# Replacements in a minibinder against a Cellulomonas polyketide cyclase family protein

The binder covers an exposed strand of the target, a neighbouring helix, and the hydrophobic side chains between them, with charged residues around the rim. The target is a Cellulomonas protein of the polyketide cyclase / dehydrase and lipid transport family. The 63-residue binder pairs its second strand with the target's strand and lays its helix alongside. All structures and binding effects here are computed, and however plausible, none is measured.

Target sequence: MAPPGWVAVDLTVVCVGPETRSRLGVRMPDGSVVKVTGPVPREGTRLLREFRRAVYRPRLGTWFTARVAVEAAGRISIEVDYENAPLMEFAPEAWREDLRRFPRDPEHLPDWLRGRATPPAHRTSGGAR

Starting binder: NNDEDLKVLVLVDIDGDKILKIIVRAKGMPEEQKEETKKVIKKTSKWLIRLVKFLLKVILGIN

Folding the sequences together gives this model.
Amino acid sequence: MAPPGWVAVDLTVVCVGPETRSRLGVRMPDGSVVKVTGPVPREGTRLLREFRRAVYRPRLGTWFTARVAVEAAGRISIEVDYENAPLMEFAPEAWREDLRRFPRDPEHLPDWLRGRATPPAHRTSGGAR
Amino acid sequence: NNDEDLKVLVLVDIDGDKILKIIVRAKGMPEEQKEETKKVIKKTSKWLIRLVKFLLKVILGIN
Repeated sequence: MAPPGWVAVDLTVVCVGPETRSRLGVRMPDGSVVKVTGPVPREGTRLLREFRRAVYRPRLGTWFTARVAVEAAGRISIEVDYENAPLMEFAPEAWREDLRRFPRDPEHLPDWLRGRATPPAHRTSGGAR
Repeated sequence: NNDEDLKVLVLVDIDGDKILKIIVRAKGMPEEQKEETKKVIKKTSKWLIRLVKFLLKVILGIN
């Protein structure tokens, strides 16, 4: 439930391999965001996962983060992000699985993702701390 | 500063009274992918509408 006077409601969904994470927030006129507590219902995240799969293209990939904004004024926007690291943390195995499911050619891998996609064969101590 | 990496407008008639405007944007989408992605978005506009209606019900507490 959104507080009175809200300007927009933002749903953020991040998909990495088998993992889906979501966050629901309400933007207020002063720019503040009220986080809505509780789980986002599965139907909403399922619809975004279906969209993610539908726009995948071999060698080019698909998006990692989707932001759906519903404005009180009636405008609706969906922004998908192919290049920026999600704000949520995922295990390296989840990233490798995602890139197995949705491969990209190396020229389309952001630097932060290229490091996470590298198998740890001879780099067992990387990031041990 | 690139809000126009990809922009697709989906217009949906609601009950004959109102056109719902849904704007889909992408950041960092490879250029080769843009035209095919626009086609997919237009073909799947029904799921976009379902998603928005679902979010409105959940967010507004209409259930």

Each round makes replacements in the incumbent, the best design so far, and is compared with it.

## Round 1: E32I

Binder Glu32, in the helix, rests against target Leu60. When E32I is introduced, the predicted complex is weaker, and the incumbent stays. Isoleucine still touches Leu60, but farther along the helix, contacts with target Leu47 and Gly44 disappear. Extra hydrophobicity seems to buy nothing here, though the local contacts do not explain the loss.

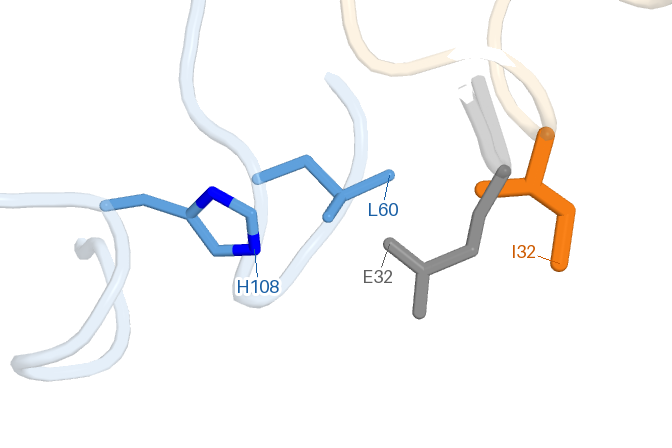
E32I near target Leu60 and His108, with the old side chain gray, the new one orange and target residues blue, as in all close-ups. Each close-up shows one of several predicted models, with close polar atoms joined by dashes; the description keeps to bonds found in a majority of the models.

## Round 2: L55I

Binder Leu55, late in the helix, meets target Leu11 and Val68. L55I renders the binder neither more nor less potent in the prediction and is not kept. Isoleucine retains Val68 and trades Leu11 for Val70, probably an even exchange of hydrophobic partners.

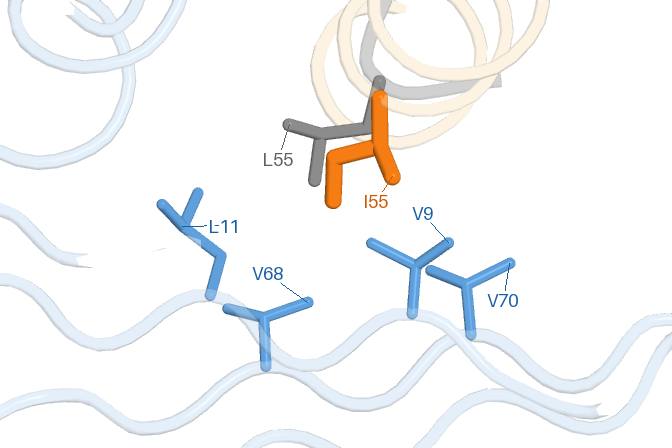
L55I with target Val9, Leu11, Val68 and Val70.

## Round 3: K27Y/M29V/E32R/L55A

Binder Lys27 lies across target Glu79 and Asp81, with backbone hydrogen bonds to Val80 and Tyr82. The binder's loop residue Met29 touches target Tyr82, its Glu32 touches Leu60, and its Leu55 meets Leu11 and Val68.

Predicted affinity following these replacements, with the incumbent as reference, decreases sharply, and they are dropped. The variant cannot be placed reliably on the target. Alanine at position 55 may leave a hydrophobic gap, but no single replacement can be blamed.

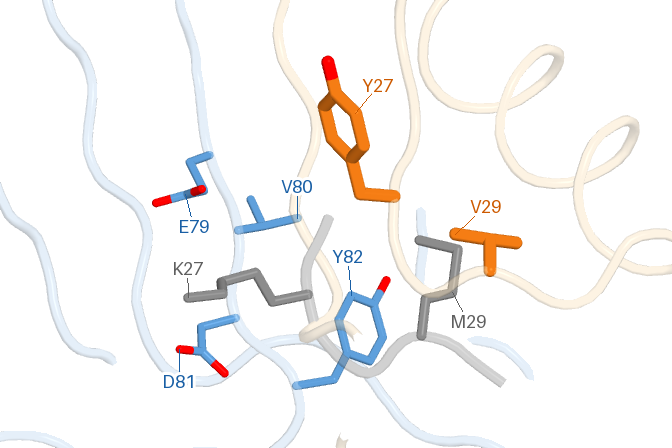
K27Y and M29V, overlaid on the earlier pose, with target Glu79, Val80, Asp81 and Tyr82.

## Round 4: I22W/K27Y/G28V/R50Q

Binder Ile22 sits against target Ile76 and Ile78, and binder Lys27 pairs with the other end of that strand. The binder's Gly28 grazes target Tyr82 and Glu83, while its Arg50 leans on target Leu47.

Binding is evaluated for this set, which is predicted to hurt it badly, so the incumbent stays. Again no dependable pose emerges. K27Y is shared with the previous round, making it suspect, but tryptophan could also crowd the strand, and valine could strain a turn that suits glycine.

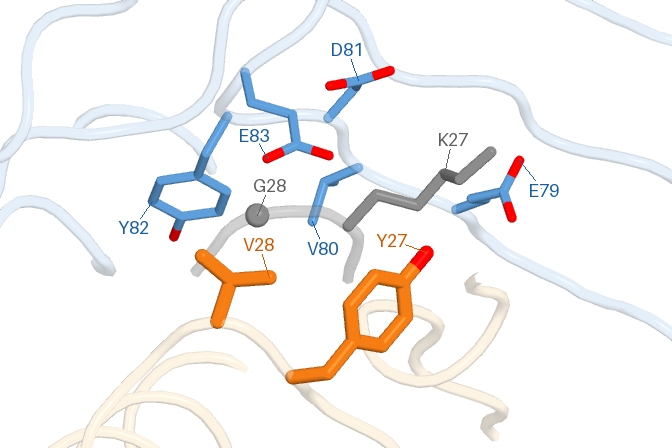
K27Y and G28V, overlaid on the earlier pose, with target residues Glu79 through Glu83.

## Round 5: W47D

Binder Trp47, midway along the helix, contacts target Phe51. Note: W47D is expected to strengthen the complex, and the variant becomes the incumbent.

Aspartate touches target Leu47, and binder Leu48 now reaches Phe51. Removing the bulky indole may let the helix settle more closely. Charge pairing is an unlikely explanation, since the new carboxylate sits near the similarly charged target Glu50.

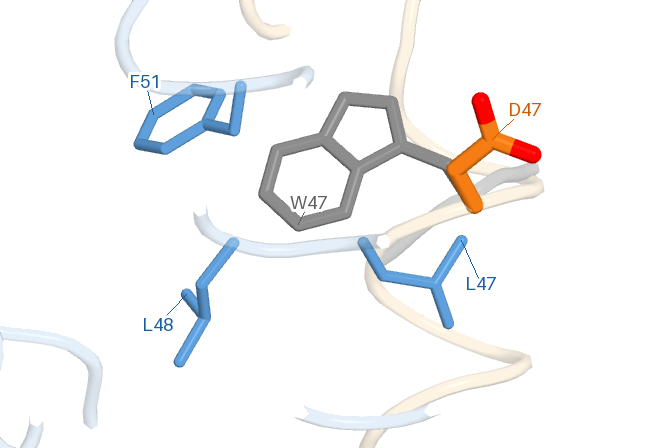
W47D with target Leu47, Leu48 and Phe51.

## Round 6: D3S/M29N/E32W/L48F

Binder Asp3 has no lasting target contact. Binder Met29 touches target Tyr82, binder Glu32 touches Leu60, and binder Leu48 spans Phe51 and Ile78.

Summary for this set: a large predicted setback, not carried forward. The binding arrangement becomes uncertain. Asparagine may be a poor substitute for methionine against an aromatic ring, but the four effects cannot be separated.

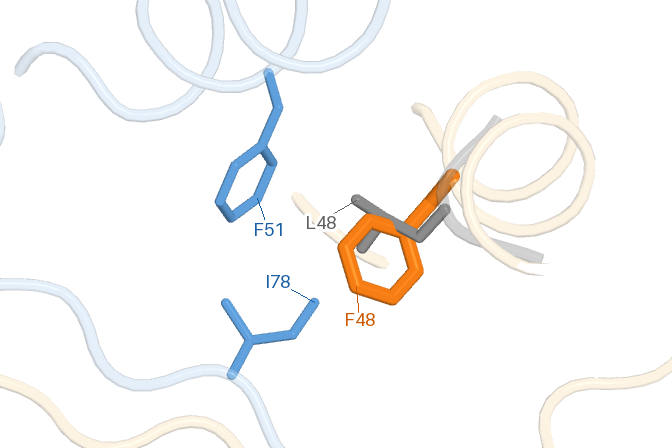
L48F with target Phe51 and Ile78.

## Round 7: I22E/I23L

Binder Ile22 contacts target Ile76 and Ile78, and the backbone of binder Ile23 hydrogen-bonds to both. When I22E/I23L is introduced, the modelled complex is weaker, and the pair is discarded.

Glu22 only brushes Ile76, Leu23 keeps just the bond to Ile78, and binder Leu20 loses Ile76. This end of the strand seems to fray, plausibly because a carboxylate suits the hydrophobic surface poorly, although leucine's lower strand preference may contribute.

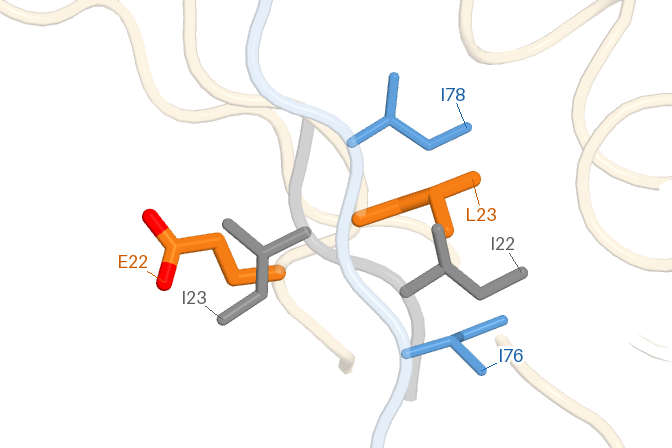
I22E and I23L with target Ile76 and Ile78.

## Round 8: I22F

Binder Ile22 again starts against target Ile76 and Ile78. I22F leaves the binder about equally potent in the prediction, so isoleucine stays. The ring keeps both partners, suggesting room for a larger hydrophobic group. Elsewhere, binder Leu55 gains target Val70, while binder Glu36 loses its salt bridge to target Arg57.

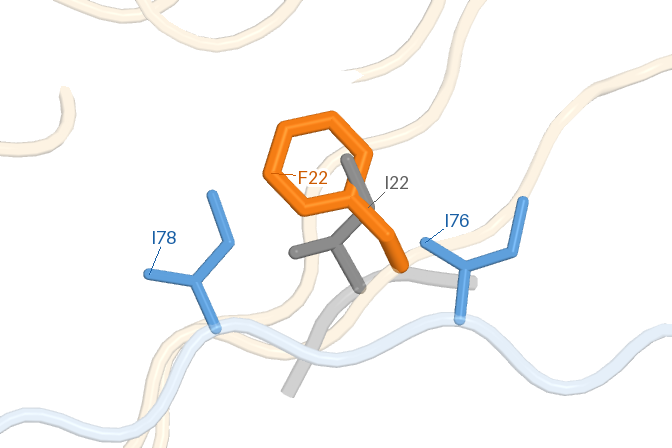
I22F with target Ile76 and Ile78.

## Round 9: E32Q/T44S/R50Y/V58A

Along the binder helix, Glu32 touches target Leu60, Thr44 skims Phe51, and Val58 meets Pro41. Binder Arg50 contacts target Leu47 and forms a salt bridge with Glu43, close to the positive Arg46.

Computed affinity following these replacements is maintained, and the incumbent stays. Gln32 keeps Leu60, Ser44 engages Phe51, and Ala58 largely withdraws from Pro41. Tyr50 keeps Leu47 but sheds both the salt bridge and the like-charge neighbour, changes that may offset each other.

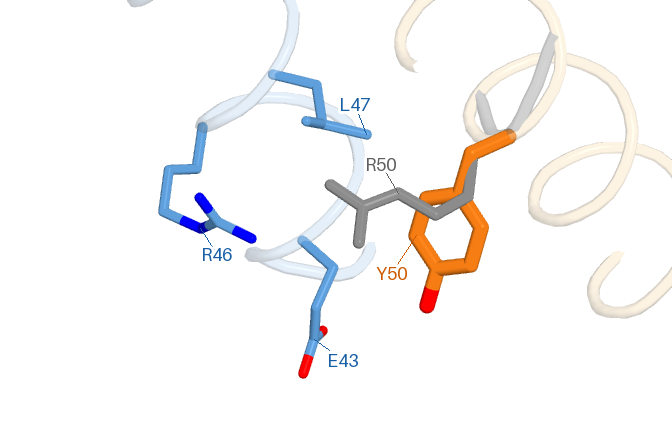
R50Y with target Glu43, Arg46 and Leu47.

## Round 10: L48Y

Binder Leu48 spans target Phe51 and Ile78. Binding is evaluated for L48Y, which is predicted neither to help nor to hurt, and is not adopted. Tyrosine retains only Ile78, while binder Arg25 gains a salt bridge to target Glu79. The site appears able to accommodate a ring without profiting from it.

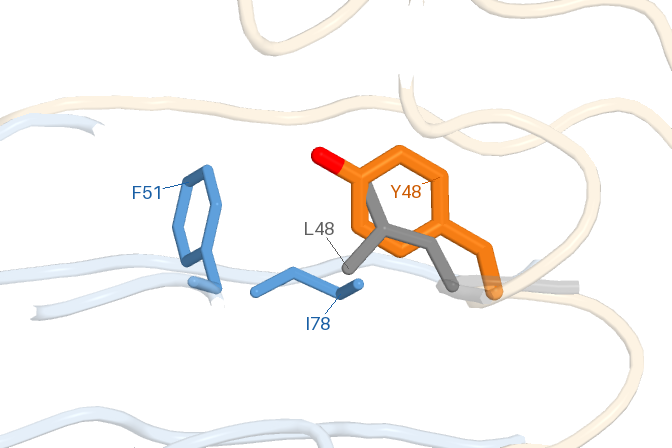
L48Y with target Phe51 and Ile78.

## Round 11: A26V/Q33E

Binder Ala26, on the strand, hardly reaches target Val80 and Tyr82. Binder Gln33, early in the helix, hydrogen-bonds to the target backbone at Val55 and Gly61 and touches Arg57, Leu60 and Tyr82.

Note: A26V/Q33E is expected to strengthen the complex, and both replacements join the incumbent. Valine now makes proper contact with Val80 and Tyr82. Glutamate gives up the hydrogen bonds to the backbone but forms salt bridges with target Arg57 and Arg59. Better filling and complementary charge are both plausible causes, and neither is tested alone.

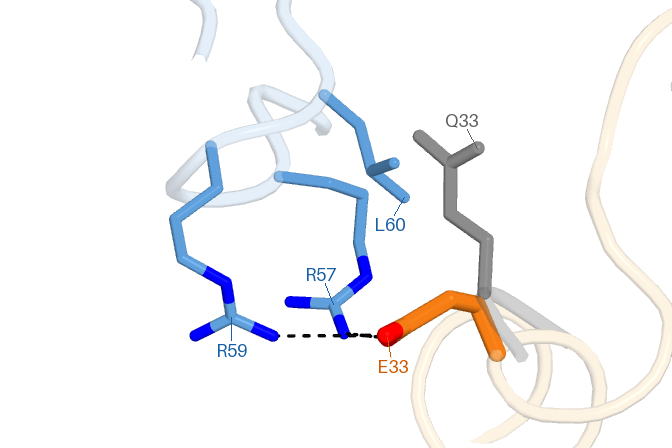
Q33E with target Arg57, Arg59 and Leu60, the old binder overlaid on the new pose.

## Round 12: I23T/K27I/F54E/I59V

Binder Ile23 and Lys27 pair through their backbones with the target strand, and Lys27 also lies over target Glu79 and Asp81. Binder Phe54 covers target Pro41, Glu43, Gly44 and Leu47. Binder Ile59 touches target Trp6, Val9 and Val70 and makes a backbone hydrogen bond to Ala2.

Summary for this set: a predicted improvement, and all four are carried forward. Thr23 and Ile27 preserve the pairing, Glu54 touches only Glu43, and Val59 keeps Ala2 and Val9. Binder Val40 and Ile41 gain target Ala54 and Phe51, respectively. Beta-branched residues favor strands, so Ile27 may steady the pairing, and smaller side chains may reseat the helix, but the credit cannot be divided.

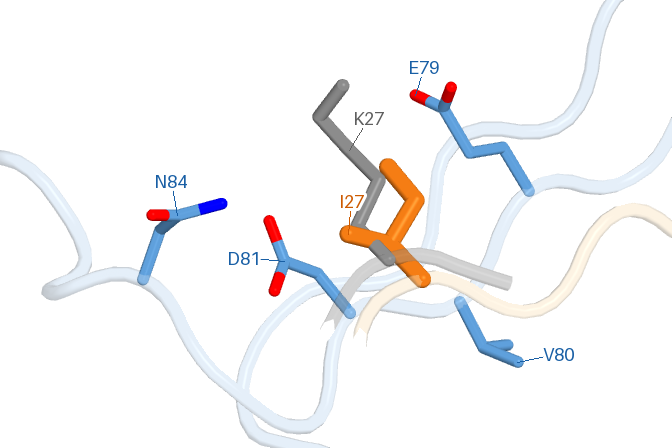
K27I with target Glu79, Val80, Asp81 and Asn84.

## Round 13: R50K/V52S

Binder Arg50 bridges to target Glu43, near Arg46, and touches Leu47. Binder Val52 meets target Ile76. When R50K/V52S is introduced, the predicted complex is essentially no different, so the incumbent stays. Lysine keeps Leu47 without the salt bridge, and serine still reaches Ile76. As in round 9, that bridge looks dispensable.

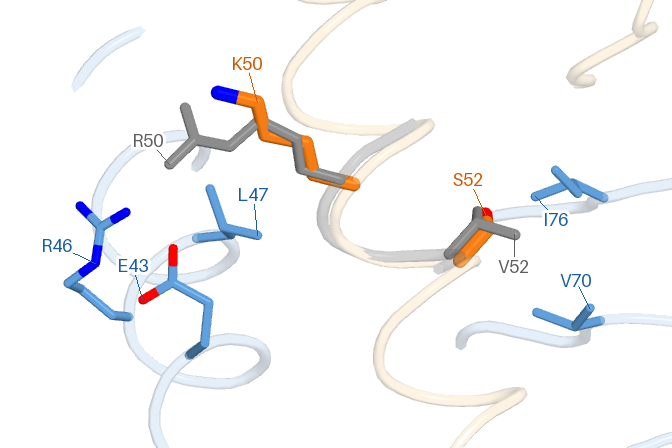
R50K and V52S with target Glu43, Arg46, Leu47, Val70 and Ile76.

## Round 14: R25E

Binder Arg25, central in the strand, makes backbone hydrogen bonds to target Ile78 and Val80 and a salt bridge to Glu79. R25E renders the binder less potent in the prediction and is rejected.

Glu25 has no stable partner, and the binder shifts. Its Leu20 and Ile22 leave target Ile76, while its Asp5 and Leu6 move up to target Asn84 and Leu60. Repulsion from Glu79 probably disfavors the original strand pairing.

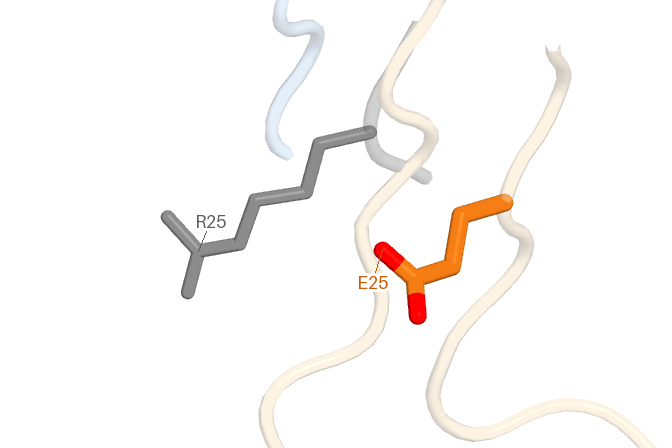
R25E, with the old binder overlaid on the new pose and no target residue near enough to draw.

## Round 15: L48I

Binder Leu48 contacts target Phe51 and Ile78. Predicted affinity following L48I decreases relative to the incumbent, so leucine stays. Isoleucine keeps only Ile78, and binder Ile22 loses that same partner. Tyrosine also gave up Phe51 without a penalty, so the likelier cause is that branching near the backbone disturbs the helix or its fit.

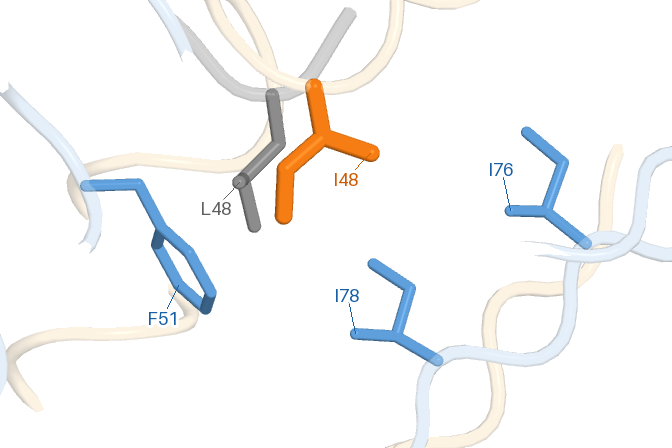
L48I with target Phe51, Ile76 and Ile78.

## Round 16: K21E/R25H/P30K/D47R

Binder Lys21 grazes target Ile76, and binder Arg25 pairs with the target strand and bridges to Glu79. The binder's Pro30 touches target Leu60, while its Asp47 touches target Leu47 near Glu50.

Binding is evaluated for this set, which is predicted to hurt it severely, and the incumbent stays. Glu21 remains marginal, and His25 keeps the backbone bonds but loses the salt bridge. Lys30 leaves the target, Arg47 only skims Glu50 and Ala54, and binder Val40 and Thr44 lose their hold on Ala54 and Phi51's stretch of the target helix. Several losses probably add up.

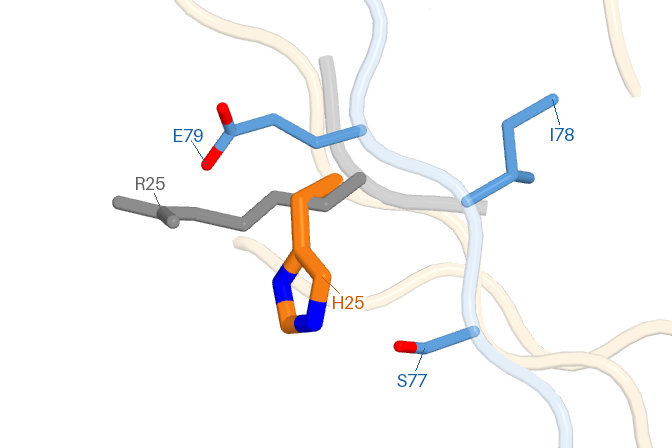
R25H with target Ser77, Ile78 and Glu79.

## Round 17: R25E/T44S

Binder Arg25 engages target Ile78, Glu79 and Val80, and binder Thr44 rests on Phe51. Note: R25E/T44S is expected to weaken the complex, and is not kept. Glu25 detaches, Ser44 merely brushes target Ala54, and the pose shifts much as in round 14. The charge reversal alone probably suffices to explain this.

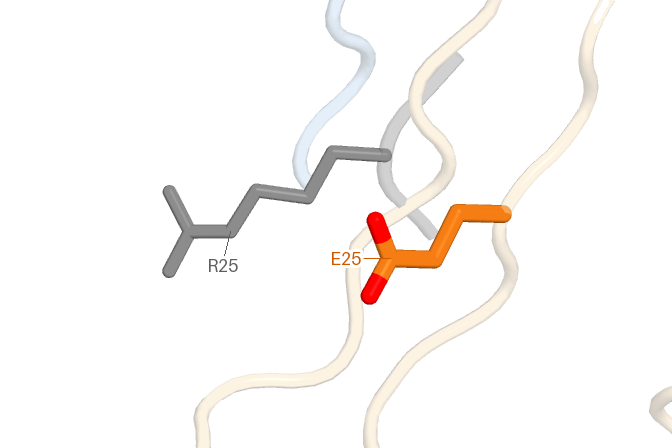
R25E, with the old binder overlaid on the new pose and no target residue within drawing range.

## Round 18: R25E/V58A

Binder Arg25 holds the same target strand residues, and binder Val58 meets target Pro41. Summary for R25E/V58A: a predicted setback, leaving the incumbent in place. Alanine still contacts Pro41, but Glu25 disengages and the binder shifts, its Leu6 now pairing with target Tyr82. Once more, the reversed charge is the likely cause.

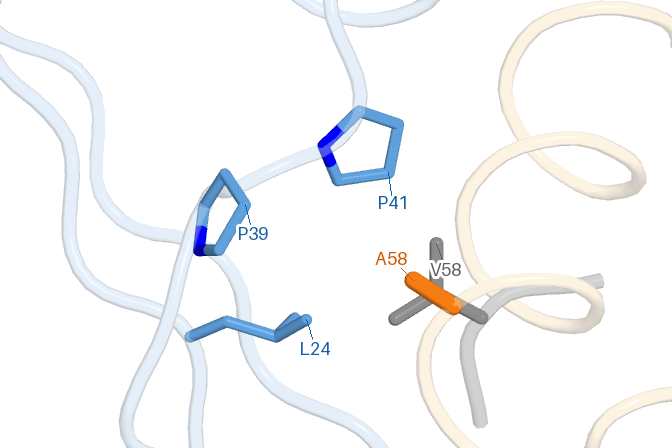
V58A with target Leu24, Pro39 and Pro41.

## The best design

The best design comes from round 12 and carries I23T/A26V/K27I/Q33E/W47D/F54E/I59V. It is predicted to bind far better than the start, with a confidently modelled interface.

Final binder: NNDEDLKVLVLVDIDGDKILKITVRVIGMPEEEKEETKKVIKKTSKDLIRLVKELLKVVLGIN

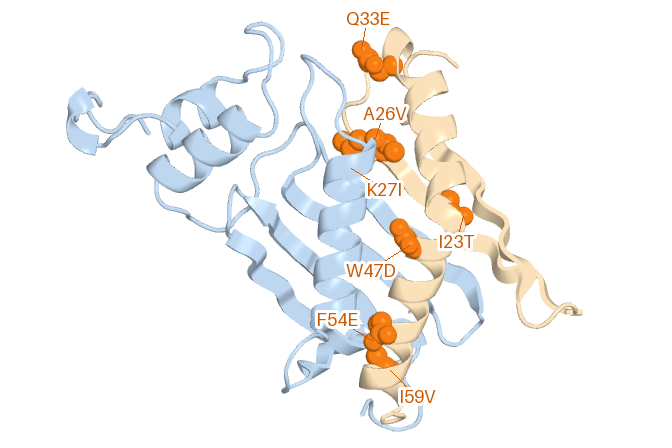
The whole final complex, with the target pale blue, the binder pale orange and the side chains that differ from the start as orange spheres.

## What this target wants from a binder

The predictions favor a strand whose backbone, at binder positions 23, 25 and 27, pairs with target Ile76 through Tyr82. They favor isoleucine or phenylalanine at 22 against target Ile76 and Ile78, and arginine at 25 beside Glu79. Valine at 26 and beta-branched residues at 23 and 27 also fit, although they are tested only in combinations.

On the helix, the favored design puts glutamate at 33 by target Arg57, aspartate in place of tryptophan at 47, and leucine at 48 between target Phe51 and Ile78. Leucine or isoleucine at 55 serves the hydrophobic patch around target Val68. Position 50 appears tolerant, and 54 need not be aromatic.

The predictions argue against glutamate at 25 and isoleucine at 32 or 48. Glutamate at 22, tyrosine at 27 and changes to the loop at 28 to 30 deserve caution, though they appear only alongside other replacements.